The target was an ASCH domain-containing protein from Micrococcales: MTDSDPSTVHFHQKHHEAIISGEKVTTVRWNESVRVGDATFVFDDHPTAEPLAGTITAVHQYRLDTLTAEQARQPPETDMQLFGQQLRENYYPDMPDDAVVEVAELSIRPAR

The starting antibody Fv, numbered sequentially along each chain: VH: QVQLVQSGAEVKKPGSSVKVSCKASGGTLRFLAFHWVRQAPGQGLEWMGEIGSYSGRTDYNQRFKGRVTITADESTSTAYMELSSLRSEDTAVYYCAREEFWYQFPSTPIWGQGTLVTVSS VL: DIVMTQTPLSLSVTPGQPASISCRSSQSLKYRYGNNDLHWYLQKPGQSPQLLIYEVSNRLSGVPDRFSGSGSGTDFTLKISRVEAEDVGVYYCMQDLYSPITFGQGTKLEIK

A model of the two together, with the target as the first chain:
Amino acid sequence: MTDSDPSTVHFHQKHHEAIISGEKVTTVRWNESVRVGDATFVFDDHPTAEPLAGTITAVHQYRLDTLTAEQARQPPETDMQLFGQQLRENYYPDMPDDAVVEVAELSIRPAR
Amino acid sequence: QVQLVQSGAEVKKPGSSVKVSCKASGGTLRFLAFHWVRQAPGQGLEWMGEIGSYSGRTDYNQRFKGRVTITADESTSTAYMELSSLRSEDTAVYYCAREEFWYQFPSTPIWGQGTLVTVSS
Amino acid sequence: DIVMTQTPLSLSVTPGQPASISCRSSQSLKYRYGNNDLHWYLQKPGQSPQLLIYEVSNRLSGVPDRFSGSGSGTDFTLKISRVEAEDVGVYYCMQDLYSPITFGQGTKLEIK
């Protein structure tokens, strides 16, 4: 493994349009060792989506129990306790109540 | 609040085409997938296809054998579904729907009010 | 195409009593990095469909906690712990993992 190899970042197929449009600019992860640098964004089980070349431009760590909607790039009215519950239920069933999560910032390369 | 407003009811003859519009208003409409779903009288829901409003990428239910064309006009925040070679069994209410997956989790799925298309001689 | 089979197709329930609706898919709906791509809609009389529960068990904001979803793989269940008059309508399960997106036949819920 070399540090110059792009990392692979997996997304649910539902996020494809939001990522290519630039509307989804963050992803919230736990215990995935997300790193800054070149990345390949992969949309699992999407029937027509190709992997995208992109970059993780920043990774910020926050306590889940104090994470704000602004920090997670969610709408201001987001219920952040429900957000944390959904994150656990959908993706991280073993995530503790006092978890530290990673908010990774995304950038995609323009189409050539 | 974002709303989806569809064009009005239409009566069509067999063999003709219909184009139903779906305009998003009342908020920022950005690069989302729009879906078209129809419901024949007294029947269940049938997905027709989708379009990514930014990419223009489409995916169609092959049951319609190329009779469906879905388009979007980002500048007017409007999606369209055109169904050609109409048959009497195409009589249905046609819905557009938009899912908000640009955030980590959906917050408010939005459906249009539906458009009745009646196909009769 | 993925066939979604609901049982029962019609359900008549005394107010205050529980109700249960089954949905079986012809193939597994397990998404690699999350819950299964199985969702529940309610269409009240004269209305457009409305999403109640996404990804098996996640209630949308504003959906009463008497609604719950469970299941995995090919077998899924929607439960209403105490049926109320406003719960009448047709319930559909839906999968969006595979194209085409498919719905169950619907289960009509009525009050006795």

Every structure and outcome described here was computed by a model, and none was measured.

Against the target, the variant with heavy-chain A33S + light-chain R32K + light-chain N35F was predicted to perform on par with the starting design. Light-chain K32 formed a salt bridge with target D44, while light-chain F35 rested against target H12 and N90, giving up the asparagine's backbone hydrogen bond to N90. Heavy-chain S33 only grazed target E17, and light-chain L97 lost its bond to target Q13. Gains and losses may have cancelled, and the starting design was retained.

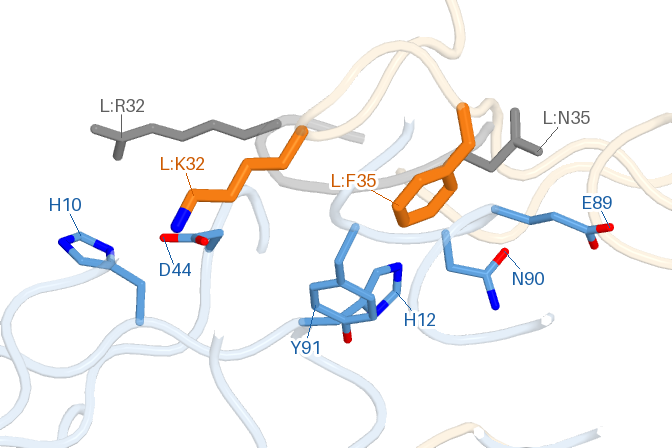
Light-chain N35F + R32K near target H10, H12, D44 and N90, with old side chains in gray, new ones in orange and target residues in blue. Only one of the repeated predictions is pictured each time, with dashes for its possible hydrogen bonds; the text follows the consensus of the predictions, so the two can differ.

With heavy-chain F31K + heavy-chain E100Q + light-chain Y98R, the binder was predicted to bind more tightly than the starting design. Heavy-chain F31 had only brushed the target, whereas K31 lay against target S21 and E23 and made backbone hydrogen bonds to both. Light-chain R98 added a salt bridge with target D45, where the tyrosine had made no lasting contact. Heavy-chain position 100 had no stable partner before or after. Added positive charge plausibly suited these acidic patches, and all three mutations were carried forward.

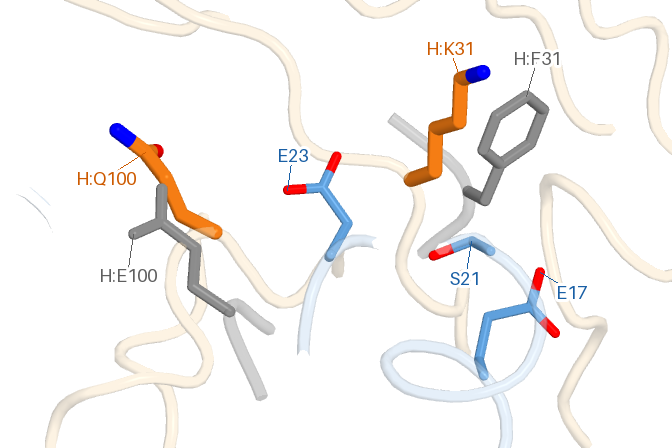
Heavy-chain F31K + E100Q, shown with target E17, S21 and E23.

The binder with heavy-chain E50H was a far weaker predicted hit than the best design so far. The glutamate had only skimmed target H46, yet the histidine variant could not be placed on the target with confidence. So slight a contact did not explain the loss, and E50 was kept.

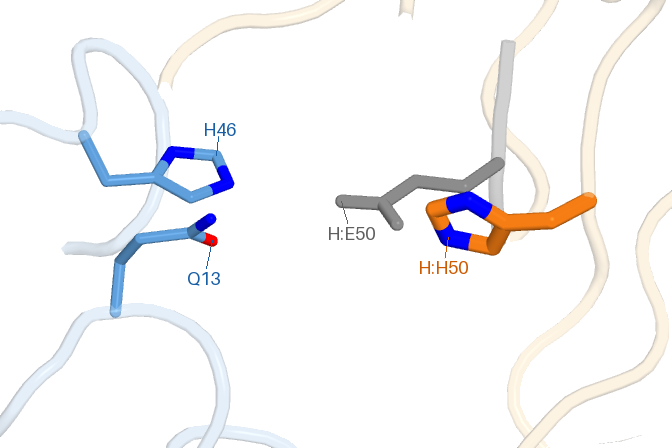
Heavy-chain E50H, shown with target Q13 and H46.

When heavy-chain G52R was tried, modelled binding dropped below that of the best design so far. The glycine had sat just within reach of target E17, while the arginine grazed target E23 in a shifted pose. Heavy-chain F101 gained contacts with target T78, L82 and F83, but heavy-chain R30 lost its salt bridge with target E23, and heavy-chain K31 its bond to target S21. The original pose probably had no room for the long side chain.

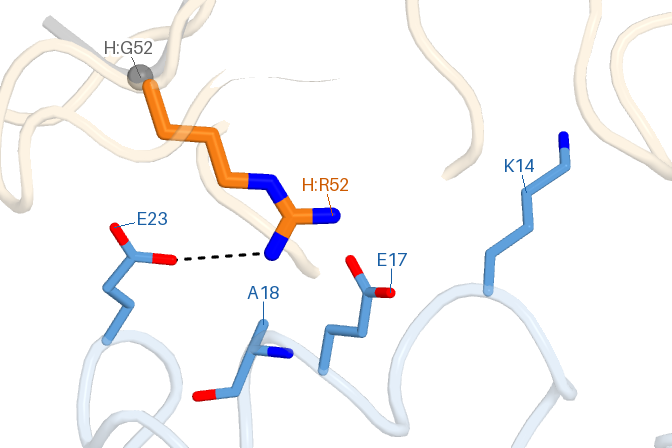
Heavy-chain G52R with target K14, E17, A18 and E23, the old binder overlaid on the new pose.

The heavy-chain K31H variant was predicted to perform worse than the best design so far. Histidine still lay against target S21 and E23, but without the lysine's backbone hydrogen bonds, and neighbouring heavy-chain R30 lost its salt bridge with target E23. A mostly neutral ring seemed to seat this loop less well than a flexible, positive side chain.

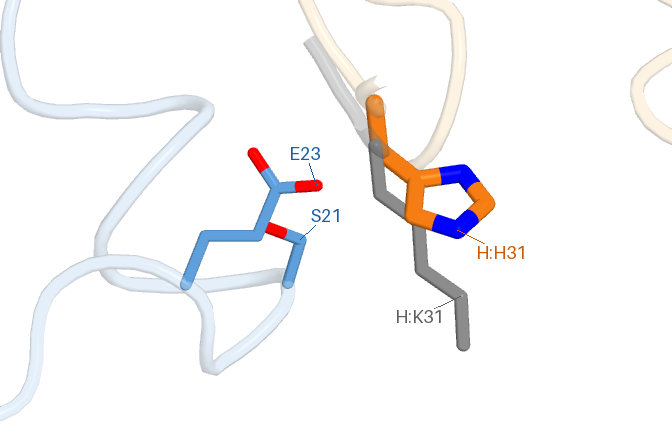
Heavy-chain K31H beside target S21 and E23.

With heavy-chain K31F, the binder was expected to bind less tightly than the best design so far. The restored phenylalanine kept none of the lysine's contacts with target S21 and E23. Because heavy-chain Q100 and light-chain R98 remained, this reversion showed that K31 contributed in its own right, although it left their contributions unresolved. The lysine stayed.

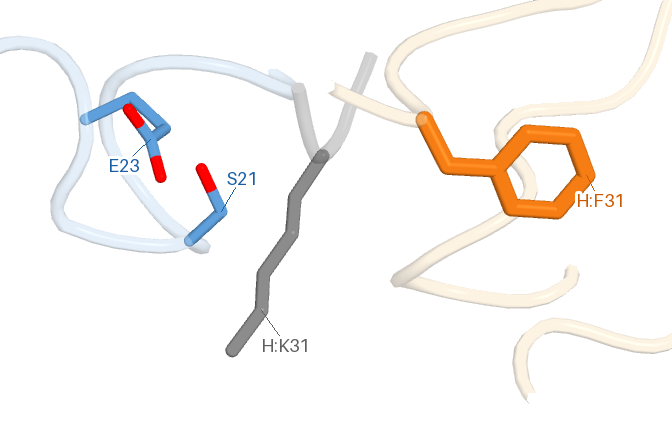
Heavy-chain K31F beside target S21 and E23.

The binder with light-chain D37Y came out as a stronger predicted hit than the best design so far. Aspartate had touched and hydrogen-bonded to target H12. Tyrosine gave up that bond but lay against both target H12 and K14, suggesting that a broad aromatic surface was worth more here than a small charged group. The mutation was carried forward.

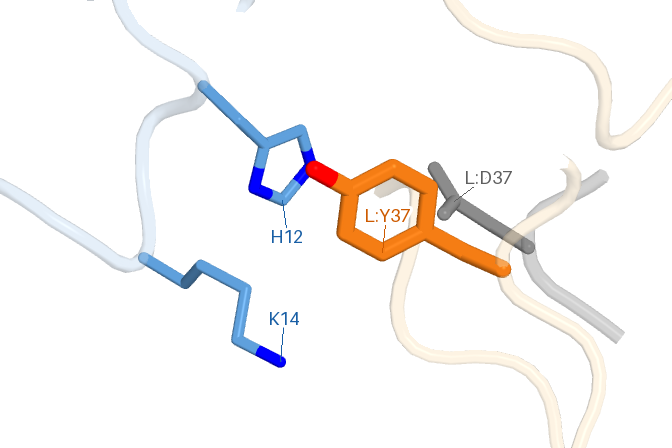
Light-chain D37Y next to target H12 and K14.

Heavy-chain Y54F + S55P was tried, and computed binding fell far below that of the best design so far. Both original residues had made backbone hydrogen bonds to target E17, and the serine had added another through its hydroxyl. Between them they had also covered target I20 and S21. The variant yielded no reliable pose. Proline lacks both a backbone NH and a hydroxyl, making it the likelier cause, but the mutations were not tested separately.

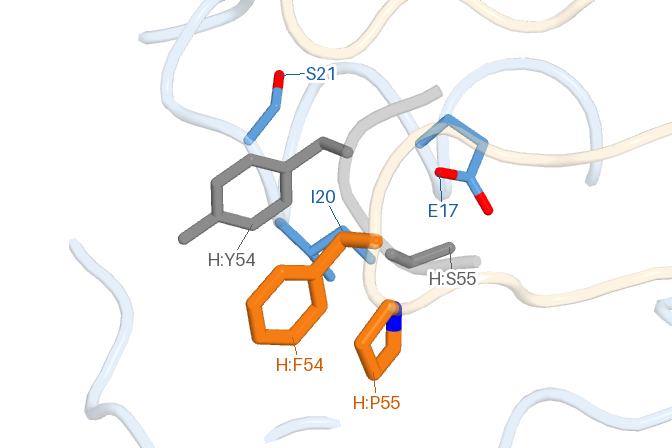
Heavy-chain Y54F + S55P, shown with target E17, I20 and S21.

Against the target, the variant with heavy-chain R57N + light-chain R32Q + light-chain D96Y performed far worse in the model than the best design so far. Heavy-chain R57 had hydrogen-bonded to target T48, which the shorter asparagine scarcely reached. Light-chain Q32 reduced a salt bridge with target D44 to a hydrogen bond, and light-chain Y96 replaced a salt bridge with target K14 by simple packing. Losing these polar pairings probably outweighed new contacts in the heavy-chain CDR-H3 loop, though no single mutation could be blamed.

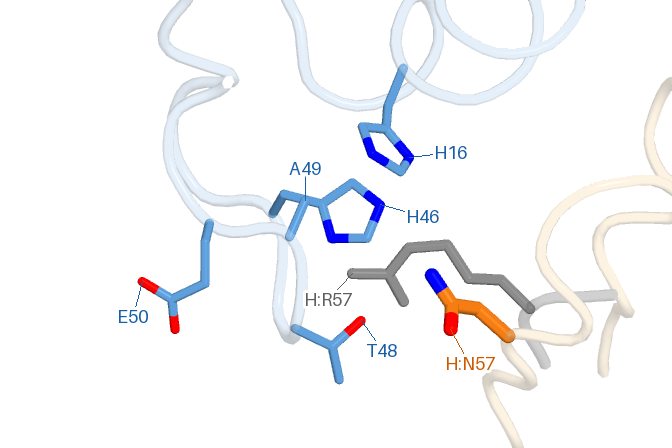
Heavy-chain R57N near target H16, H46 and T48.

With heavy-chain G52E, the binder was predicted to hold the target less tightly than the best design so far. Glutamate gained a hydrogen bond to target H16 but brought its negative charge close to target E17. Heavy-chain S55 lost its side-chain bond to that residue, and heavy-chain R57 lost its bonds to target T48. Since both charges had fared worse than glycine, crowding was the likelier common cause, with repulsion perhaps adding to it here.

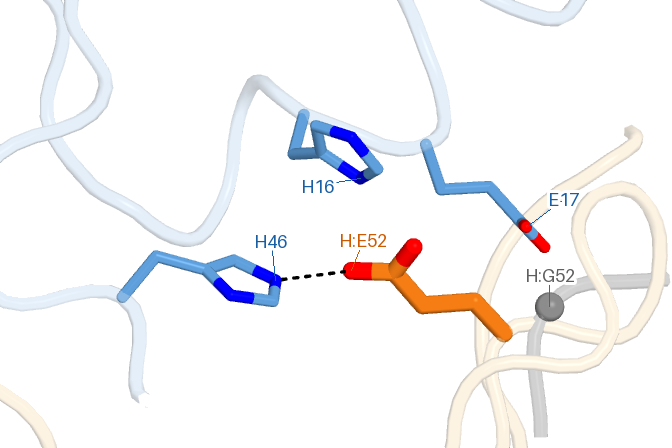
Heavy-chain G52E near target H16, E17 and H46.

The binder with heavy-chain Y103F + P106I was a stronger hit, by prediction, than the best design so far. Heavy-chain residue 103 moved from target Q74 to target F83, a natural partner for a nonpolar ring. Heavy-chain P106 had made no stable contact, whereas I106 nestled against target K14 and H15 and formed a backbone hydrogen bond to K14. Replacing proline may have freed the backbone to make that bond. Both mutations were carried forward, with their separate shares unknown.

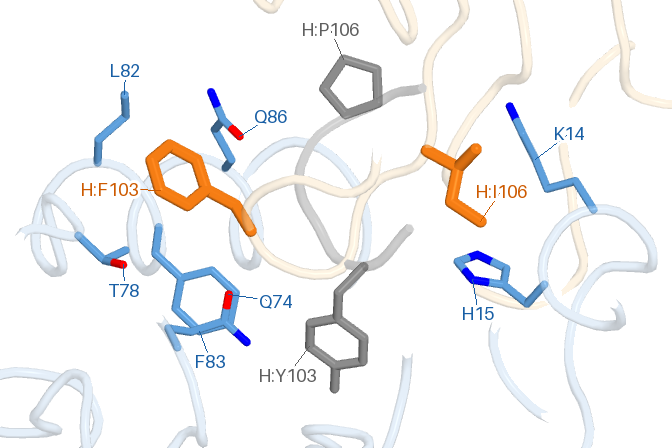
Heavy-chain Y103F + P106I with target K14, H15, Q74 and F83, the old binder overlaid on the new pose.

When heavy-chain F103L was tried, modelled binding held roughly level with the best design so far. Leucine kept the contact with target F83 and also reached target Q74 and M80, to no evident benefit. A hydrophobic side chain apparently sufficed here, with or without a ring. The phenylalanine was retained.

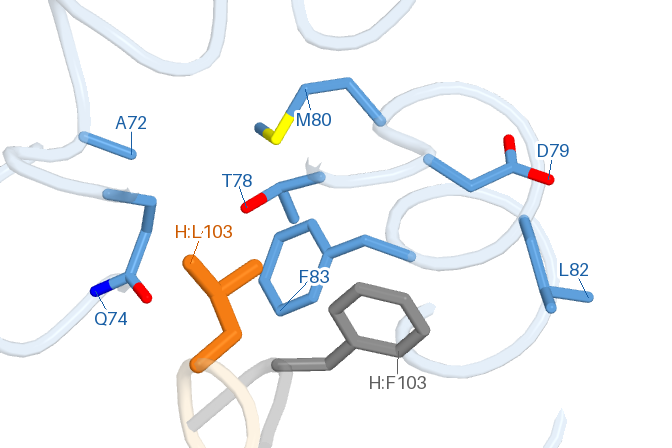
Heavy-chain F103L among target Q74, M80 and F83.

The light-chain R32H variant was predicted to perform worse against the target than the best design so far. Arginine had leaned on and hydrogen-bonded to target H10 while forming a salt bridge with target D44. Histidine made no lasting contact, probably for want of both reach and a dependable positive charge.

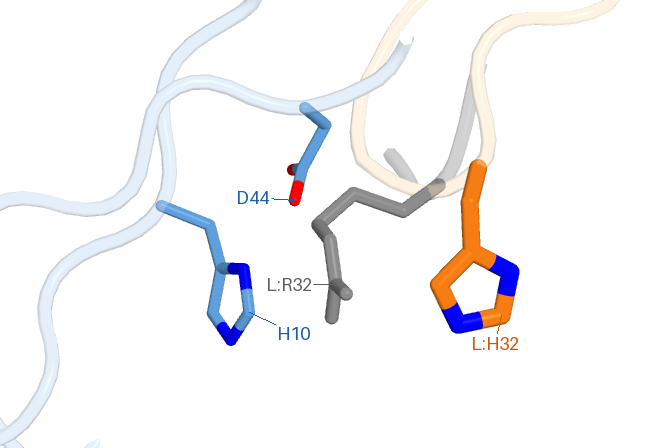
Light-chain R32H, shown with target H10 and D44.

With light-chain Y31F + G34P + Y37L, the binder was computed to bind less tightly than the best design so far. Light-chain F31 stayed against the target but, lacking the hydroxyl, lost the hydrogen bonds to target D44 and to the backbone of target F11 and H12. Light-chain L37 kept target H12 but no longer reached target K14. Light-chain P34 met target Y91 and P93, where glycine had only brushed target N90. The lost hydrogen bonds were a plausible cause, though none of the mutations was isolated.

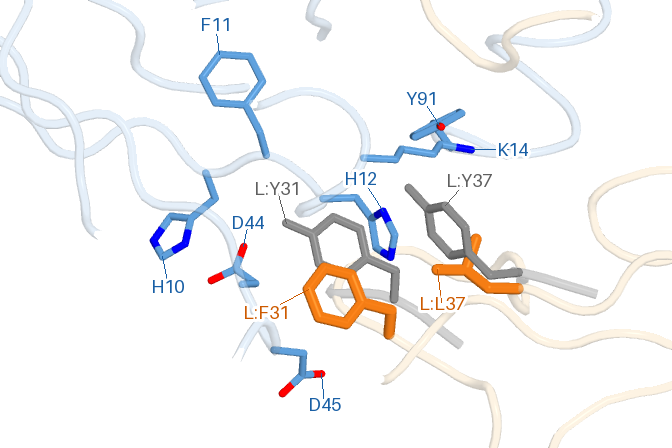
Light-chain Y31F + Y37L near target F11, H12, K14 and D44.

The best design overall carried heavy-chain F31K + E100Q + Y103F + P106I and light-chain D37Y + Y98R. It was predicted to bind far better than the starting design, and its interface was modelled with confidence.

Its sequence was: VH: QVQLVQSGAEVKKPGSSVKVSCKASGGTLRKLAFHWVRQAPGQGLEWMGEIGSYSGRTDYNQRFKGRVTITADESTSTAYMELSSLRSEDTAVYYCAREQFWFQFISTPIWGQGTLVTVSS VL: DIVMTQTPLSLSVTPGQPASISCRSSQSLKYRYGNNYLHWYLQKPGQSPQLLIYEVSNRLSGVPDRFSGSGSGTDFTLKISRVEAEDVGVYYCMQDLRSPITFGQGTKLEIK

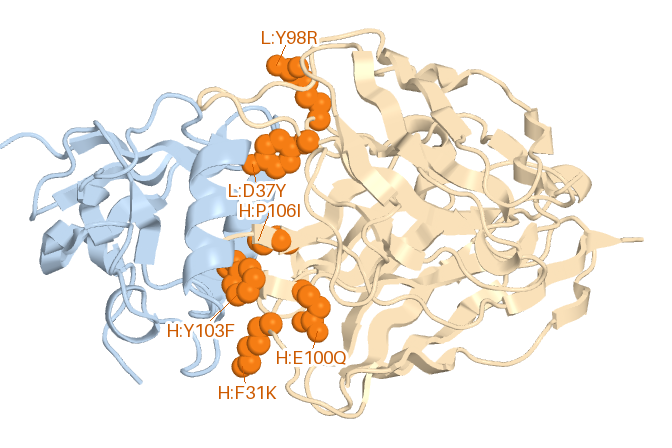
The whole final complex, with the target in pale blue, the binder in pale orange and the side chains that differ from the start as orange spheres.

The predictions favored long, positive side chains facing the target's acidic loop and strand residues: heavy-chain R30 and K31 at target E23, light-chain R32 at target D44, and light-chain R98 at target D45. Single mutations supported heavy-chain K31 and light-chain R32 most directly. The favored designs also kept light-chain D96 paired with target K14, heavy-chain R57 bonded to target T48, heavy-chain S53, Y54 and S55 bonded to target E17, and the hydroxyl of light-chain Y31 on the target backbone.

For packing, the predictions preferred tyrosine at light-chain 37 against target H12 and K14, and accepted phenylalanine or leucine at heavy-chain 103 against target F83, alongside heavy-chain I106 at target K14 and H15. Heavy-chain Q104 and F105 contacted the patch around target V28, Q86 and Y91 but were never varied.

The predictions disfavored large, charged replacements for heavy-chain G52, phenylalanine at heavy-chain 31, and histidine at heavy-chain 31, heavy-chain 50 or light-chain 32. On the less direct evidence of combined mutations, they also argued against proline in the loop that held target E17 and against removing several charged contacts at once.